Our target is a DUF2147 domain-containing protein from Acinetobacter, or possibly just one domain of it. The site we are looking at is a patch where strands meet loops, offering a lysine, some exposed backbone and a cluster of hydrophobic side chains.

Here is the target sequence: MKNILFISSIVLLSSAVYAQDPLNGTSWKTIDDQTHEARSIVKFREDKSGYLTATVQKVLVVDQAEKCTKCTGTFKNKPLVGVTVIRNLKNTGGNEYEGGTIIDPQTGKSYSLKGKLTNNGTRLDLRGYMGISALGRNQTWYKVS

And here is the 63-residue minibinder we start from: MSEIKRKTSDAYELAEDHLQELEKELKEAGNDKEKRAKIEAKKKIVKAAYLFFKKELSELENQ

All the structures and binding outcomes you will meet come from computational prediction, not from measurement.

The binder approaches with two helices. On helix 1, R6 hydrogen-bonds to the backbone of target G108. D10 rests against target K109 and M130, and E13 forms a salt bridge with that same lysine. A11 touches target M130, A15 touches target L135, and L14 lies against both. H18 also meets L135 and hydrogen-bonds to the backbone of target G136. On helix 2, A49 sits against target I132 and F53 against target L135.

A script picks the substitutions. Each design is built from and compared with the parent, meaning whichever sequence leads at that point.

## Design 1

We begin with D10E + L14F + I45V, and computed binding goes down. On helix 1, the phenylalanine keeps leucine's contacts with target M130 and L135 and also reaches Y111, G136 and R137. But E10 touches only target K109, letting go of M130, and both the hydrogen bond from binder R6 and the salt bridge from binder E13 disappear. On helix 2, V45 grazes target I132 and A134 much as isoleucine does. The broader aromatic contact may not make up for the lost polar ones, though we cannot assign that loss to one substitution. The parent stays.

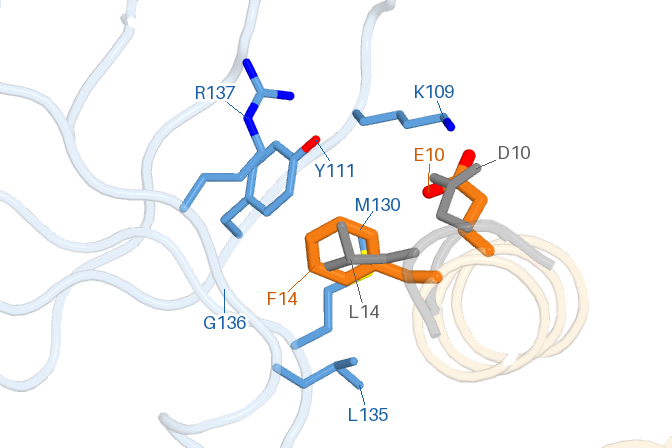
L14F and D10E beside target K109, Y111, M130 and L135, with old side chains in gray, new ones in orange and target residues in blue. Here and below, any dashes link polar atoms that lie close in one sampled model; the text follows the consensus of the predictions, so the two can differ.

## Design 2

With D10G + A11F + A15I, all on helix 1, predicted affinity is far lower. The binder no longer has a reliable placement, so we can reason only from the parent. Glycine removes the side chain lying against target K109 and M130, and it tends to destabilize helices. Meanwhile the alanines facing target M130 and L135 both become bulkier. Any of these could be responsible, and none is kept.

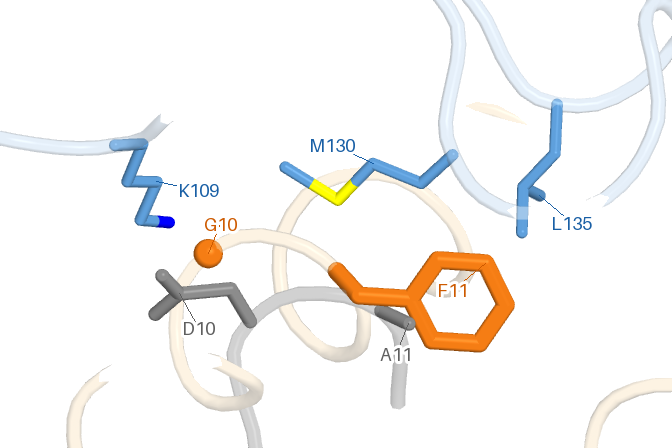
D10G and A11F laid onto the parent's pose, near target K109, M130 and L135.

## Design 3

Next is L14Q alone, and computed binding goes down sharply. In the parent, this helix 1 leucine lies against target M130 and L135, both hydrophobic. Glutamine puts a polar amide there, and the binding geometry becomes uncertain. The likely cost is covering a group that wants hydrogen bonds with neighbors poorly able to supply them. We keep the leucine.

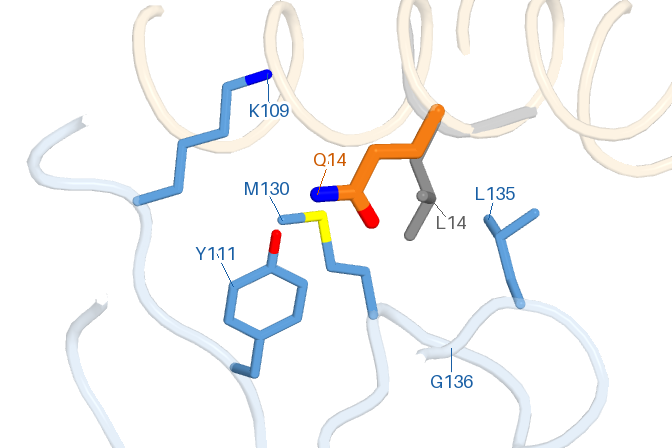
L14Q laid onto the parent's pose, among target Y111, M130 and L135.

## Design 4

R6L + H18W + I45W gives a much lower predicted affinity, and no dependable picture of the complex. Consider what helix 1 gives up. Leucine's side chain cannot replace arginine's hydrogen bond to target G108, and tryptophan is a large ring to fit where histidine bonds to target G136. Another tryptophan lands on helix 2, at the rim near target I132 and A134. Lost bonds and crowding are both plausible, and the parent is unchanged.

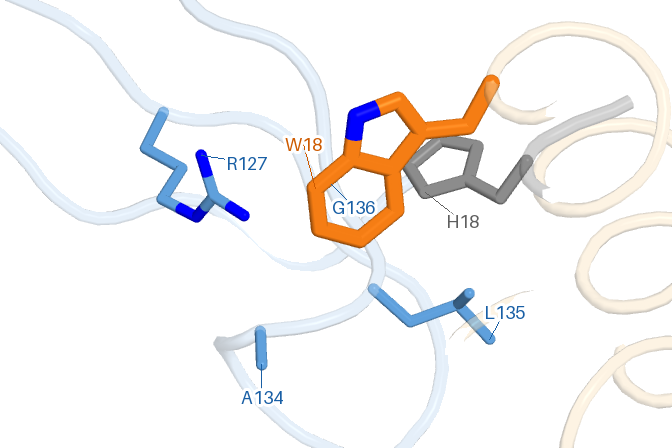
H18W beside target A134, L135 and G136.

## Design 5

Now take A15M, for which computed binding drops a long way. The parent's alanine sits on helix 1 against target L135, and methionine might seem a natural partner for a leucine. Yet the prediction cannot settle on how this variant docks, so there are no new contacts to explain the result. Matching one hydrophobic residue with another is evidently no guarantee. The alanine stays.

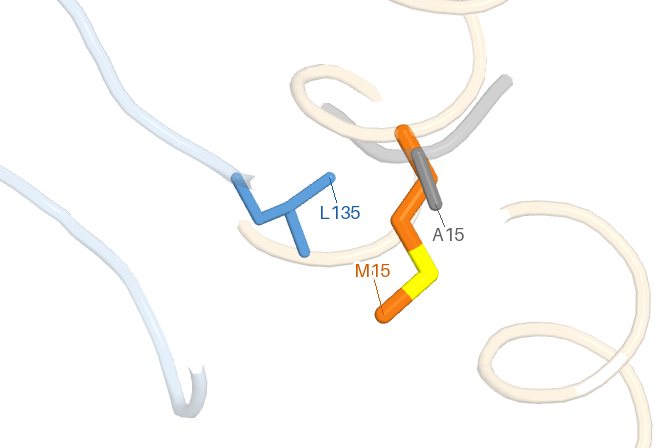
A15M laid onto the parent's pose, next to target L135.

## Design 6

At the same position, A15E leaves predicted affinity far below the parent's. Again the binder's placement is unreliable. A carboxylate beside target L135 could be costly to strip of water, but charge cannot account for the methionine result. It may be that neither flexible side chain finds a comfortable fit in these surroundings. We discard this one too.

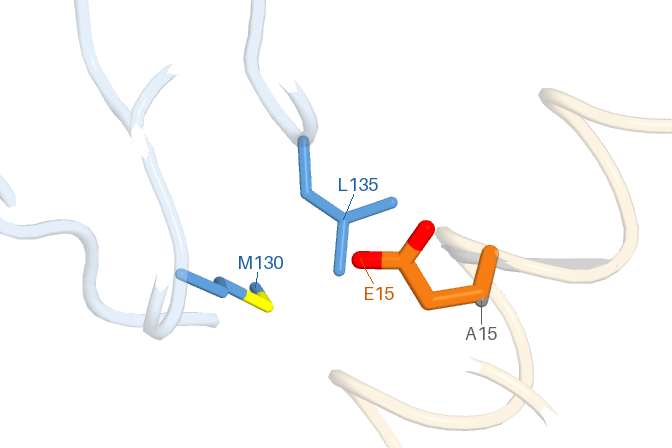
A15E laid onto the parent's pose, near target M130 and L135.

## Design 7

Here is D10E by itself, and computed binding goes down steeply. The negative charge is preserved and the side chain is only one methylene longer, yet the complex is no longer well defined. This suggests that the fit of aspartate against target K109 and M130 matters beyond its charge. Notice that design 1 contains this same substitution and suffers less, so its other changes may partly compensate. D10 remains.

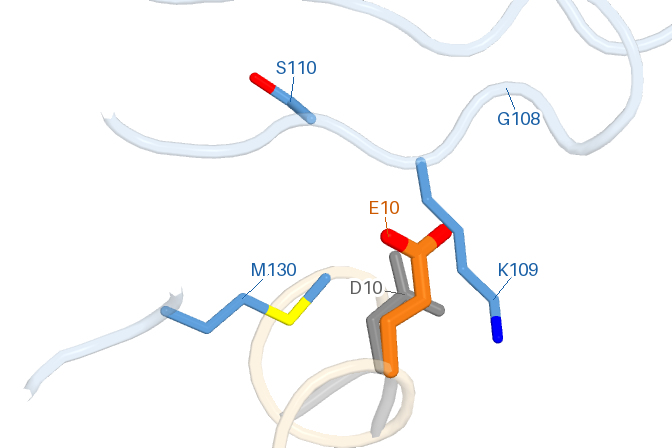
D10E laid onto the parent's pose, beside target G108, K109 and M130.

## Design 8

For D10S + E13Y + L14A, predicted affinity is much lower. No trustworthy binding mode emerges. Along helix 1, this combination removes both negative charges next to target K109, including the salt bridge, and trims away most of the side chain covering target M130 and L135. Electrostatic and hydrophobic contacts probably both suffer, but we cannot separate them. The parent carries on.

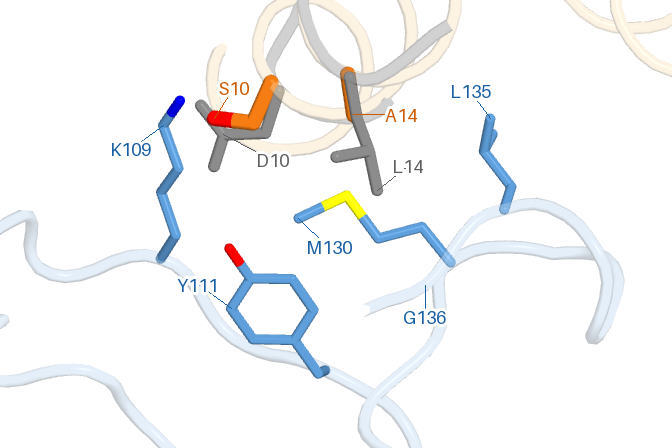
L14A and D10S laid onto the parent's pose, facing target K109, M130 and L135.

## Design 9

L14Q + I45K + A49V sends computed binding far down, with the docking left unresolved. On helix 2, lysine brings a charge to the rim near target I132 and A134, and valine enlarges the alanine that meets I132. We already know that L14Q alone produces a large predicted loss. So we learn little about the other two, except that they do not rescue it, and none goes forward.

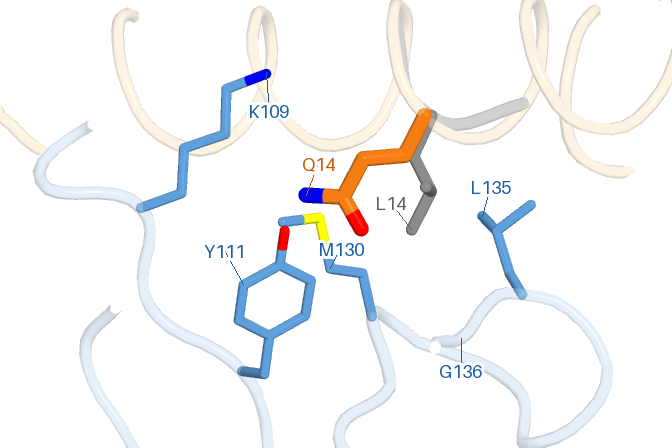
L14Q laid onto the parent's pose, with target Y111, M130, L135 and G136 around it.

## Design 10

With the single substitution A11V, predicted affinity is lower. The parent's alanine touches target M130 from helix 1, while the valine variant cannot be placed with any assurance. Valine branches close to the backbone, so it may crowd that methionine, and it is also less suited to a helix than alanine. We hold on to A11.

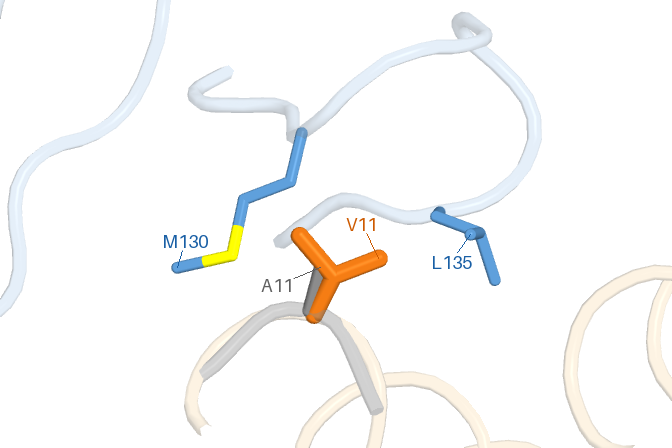
A11V near target M130 and L135.

## Design 11

Moving to helix 2, I45L leaves computed binding about where it is. Isoleucine only brushes target I132 and A134, and leucine only brushes I132. Exchanging similar hydrophobic side chains at the edge of an interface presumably changes very little buried surface. With nothing gained, the parent keeps its isoleucine.

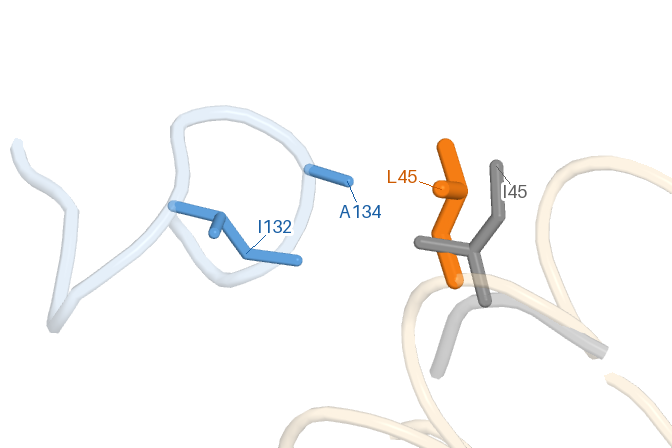
I45L beside target I132 and A134.

## Design 12

The combination R6N + D10V + H18Q has a far lower predicted affinity, and its position on the target is uncertain. All three changes are on helix 1. Asparagine has much less reach than the arginine that bonds to target G108, valine removes the charge beside target K109, and glutamine alters the group offered to target G136. Which matters most remains open, and we return to the parent.

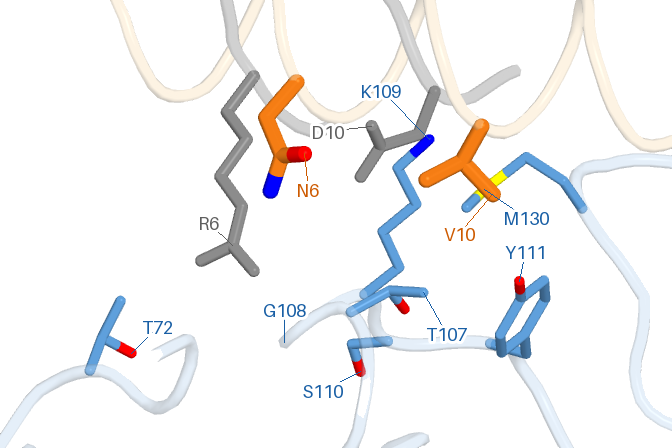
D10V and R6N near target T107, G108, K109 and M130.

## Design 13

Now H18N on its own, and computed binding goes up. Asparagine does what histidine does here, resting against target L135 and hydrogen-bonding to the backbone of target G136. The difference appears one helical turn away, where binder L14 now also meets target Y111 and G136. A reasonable inference is that the compact amide preserves the bond while letting helix 1 settle more snugly. This design becomes the parent.

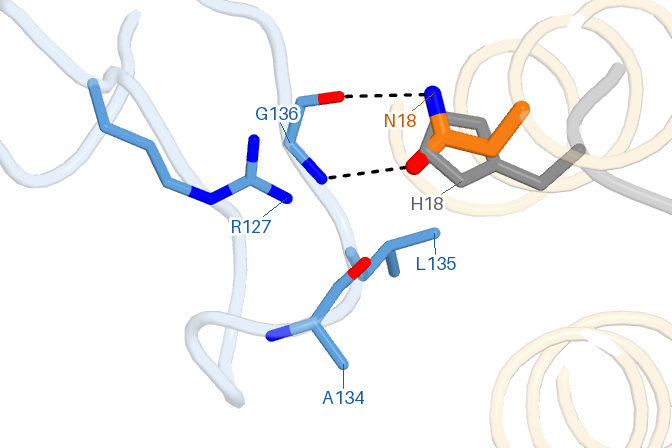
H18N beside target A134, L135 and G136.

## Design 14

On this new parent, L14I makes predicted affinity much lower. Leucine is nestled among target Y111, M130, L135 and G136, whereas its isomer yields no convincing complex. The two have the same size and similar hydrophobicity, but isoleucine branches nearer the backbone. Together with the glutamine result, this suggests that the position needs a suitable shape as well as a nonpolar surface. L14 stays.

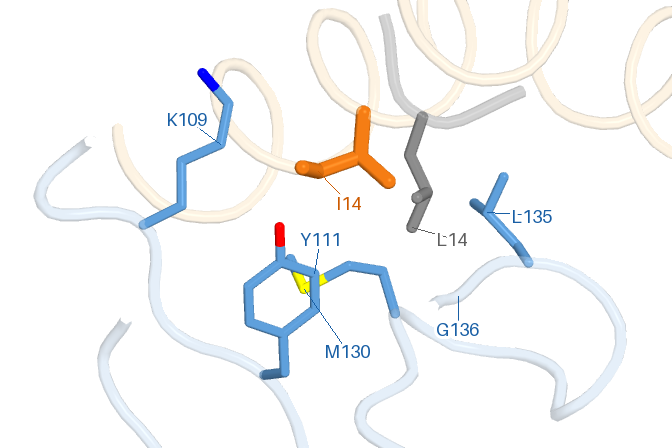
L14I among target Y111, M130, L135 and G136.

## Design 15

Computed binding goes down heavily with D10T. Threonine is close to aspartate in size, but it is neutral and branches early, and we lose any firm prediction of how the binder sits. Glutamate keeps the charge without the size, and threonine roughly keeps the size without the charge. The spot beside target K109 and M130 appears to want both, so we retain D10.

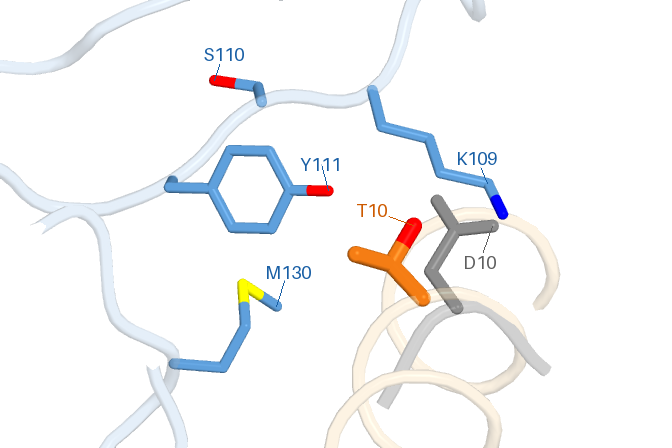
D10T next to target K109, Y111 and M130.

## Design 16

With A15Y + E16M + F53Y, predicted affinity is far higher. On helix 1, Y15 only skims target L135, as the alanine does in this parent, and position 16 has no lasting target contact before or after. The visible change is on helix 2. Where F53 lies against target L135, Y53 lies against M130 and G131. Binder Y50 now covers L135, and binder A49 recovers its starting contact with target I132.

Helix 2 therefore seems to engage the target's loop more fully, although no substitution is isolated and none can take the credit. Notice also that position 15 accepts a large ring here, so size alone cannot explain the methionine and glutamate results. All three substitutions go into the new parent.

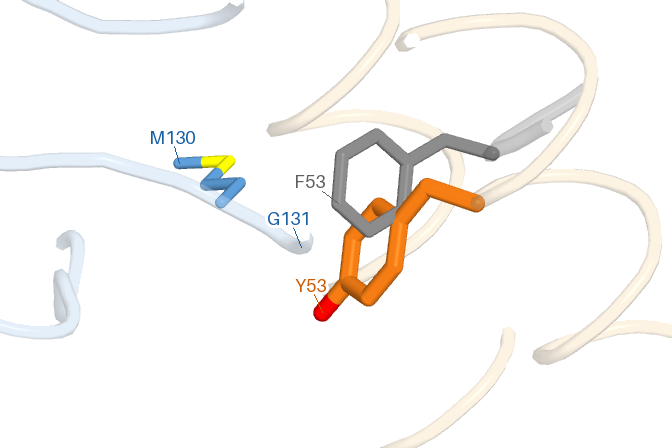
F53Y beside target M130 and G131, with the old binder laid onto the new pose.

## Design 17

D10I + E23K + Y53F takes computed binding down by a wide margin. On helix 1, I10 keeps the contacts with target K109 and M130 and adds Y111, while position 23 stays clear of the target. On helix 2, F53 still meets target M130 and G131, so that arrangement does not require the hydroxyl. Binder K7 and A11 even gain contact with target M130, and binder L14 with target R137.

These added contacts do not explain the drop. Losing the negative charge beside K109 is a plausible cause, given D10T, but the other substitutions may contribute. The parent stands.

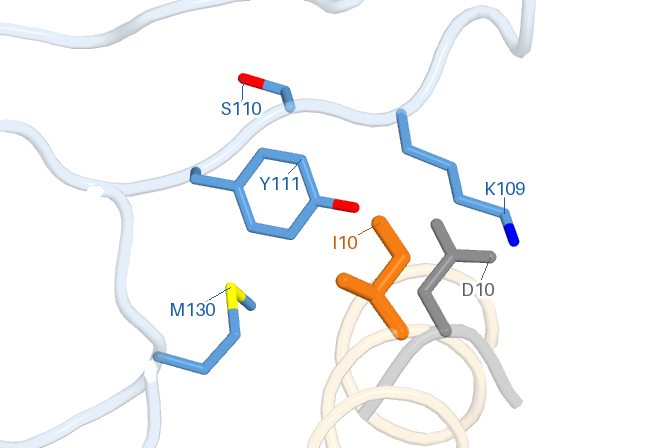
D10I beside target K109, Y111 and M130.

## Design 18

For R6H + E13S + A49V, predicted affinity is much lower. On helix 1, histidine makes no lasting target contact, so the bond to target G108 is gone. Serine still reaches target K109, but with a hydrogen bond in place of a salt bridge. On helix 2, V49 touches target L135 as well as I132, while binder Y50 loses L135, perhaps displaced by the valine. Weaker polar anchoring and disturbed packing could both contribute, and we keep the parent.

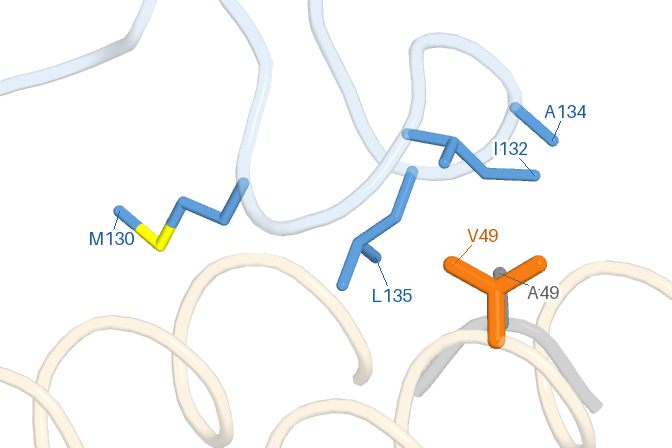
A49V near target I132, A134 and L135.

## The final design

The best overall is design 16, which carries A15Y + E16M + H18N + F53Y relative to the start. Its predicted affinity is far higher than that of the starting binder, and its interface is modelled with confidence.

Here is its sequence: MSEIKRKTSDAYELYMDNLQELEKELKEAGNDKEKRAKIEAKKKIVKAAYLFYKKELSELENQ

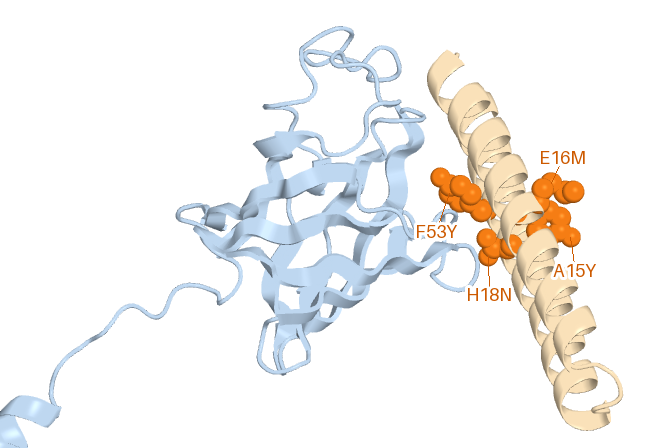
The whole final complex, with the target in pale blue, the binder in pale orange and the side chains that differ from the start as orange spheres.

## What this target wants

The predictions favor a helix with a hydrophobic center and polar anchors on either side. At the center is binder L14, set among target Y111, M130, L135 and G136. On one side, the compact amide of N18 bonds to the backbone of target G136. On the other, a short, negative D10 sits against target K109 and M130, E13 pairs with K109, and the long R6 reaches the backbone of target G108. The case for R6 and E13 is less direct, since they change only in combinations.

From helix 2, the predictions favor a small A49 against target I132 and aromatic rings across the loop, with Y50 on target L135 and Y53 on target M130 and G131. Y53 is supported as part of a set with Y15 and M16. Binder position 45 is peripheral and accepts leucine or isoleucine.

They argue against lengthening or neutralizing the binder's D10, putting glutamine or isoleucine at 14, valine at 11, or methionine or glutamate at 15. On this surface, even a conservative substitution can be costly in computed binding, and extra contacts are no assurance of a gain when the polar anchors are given up.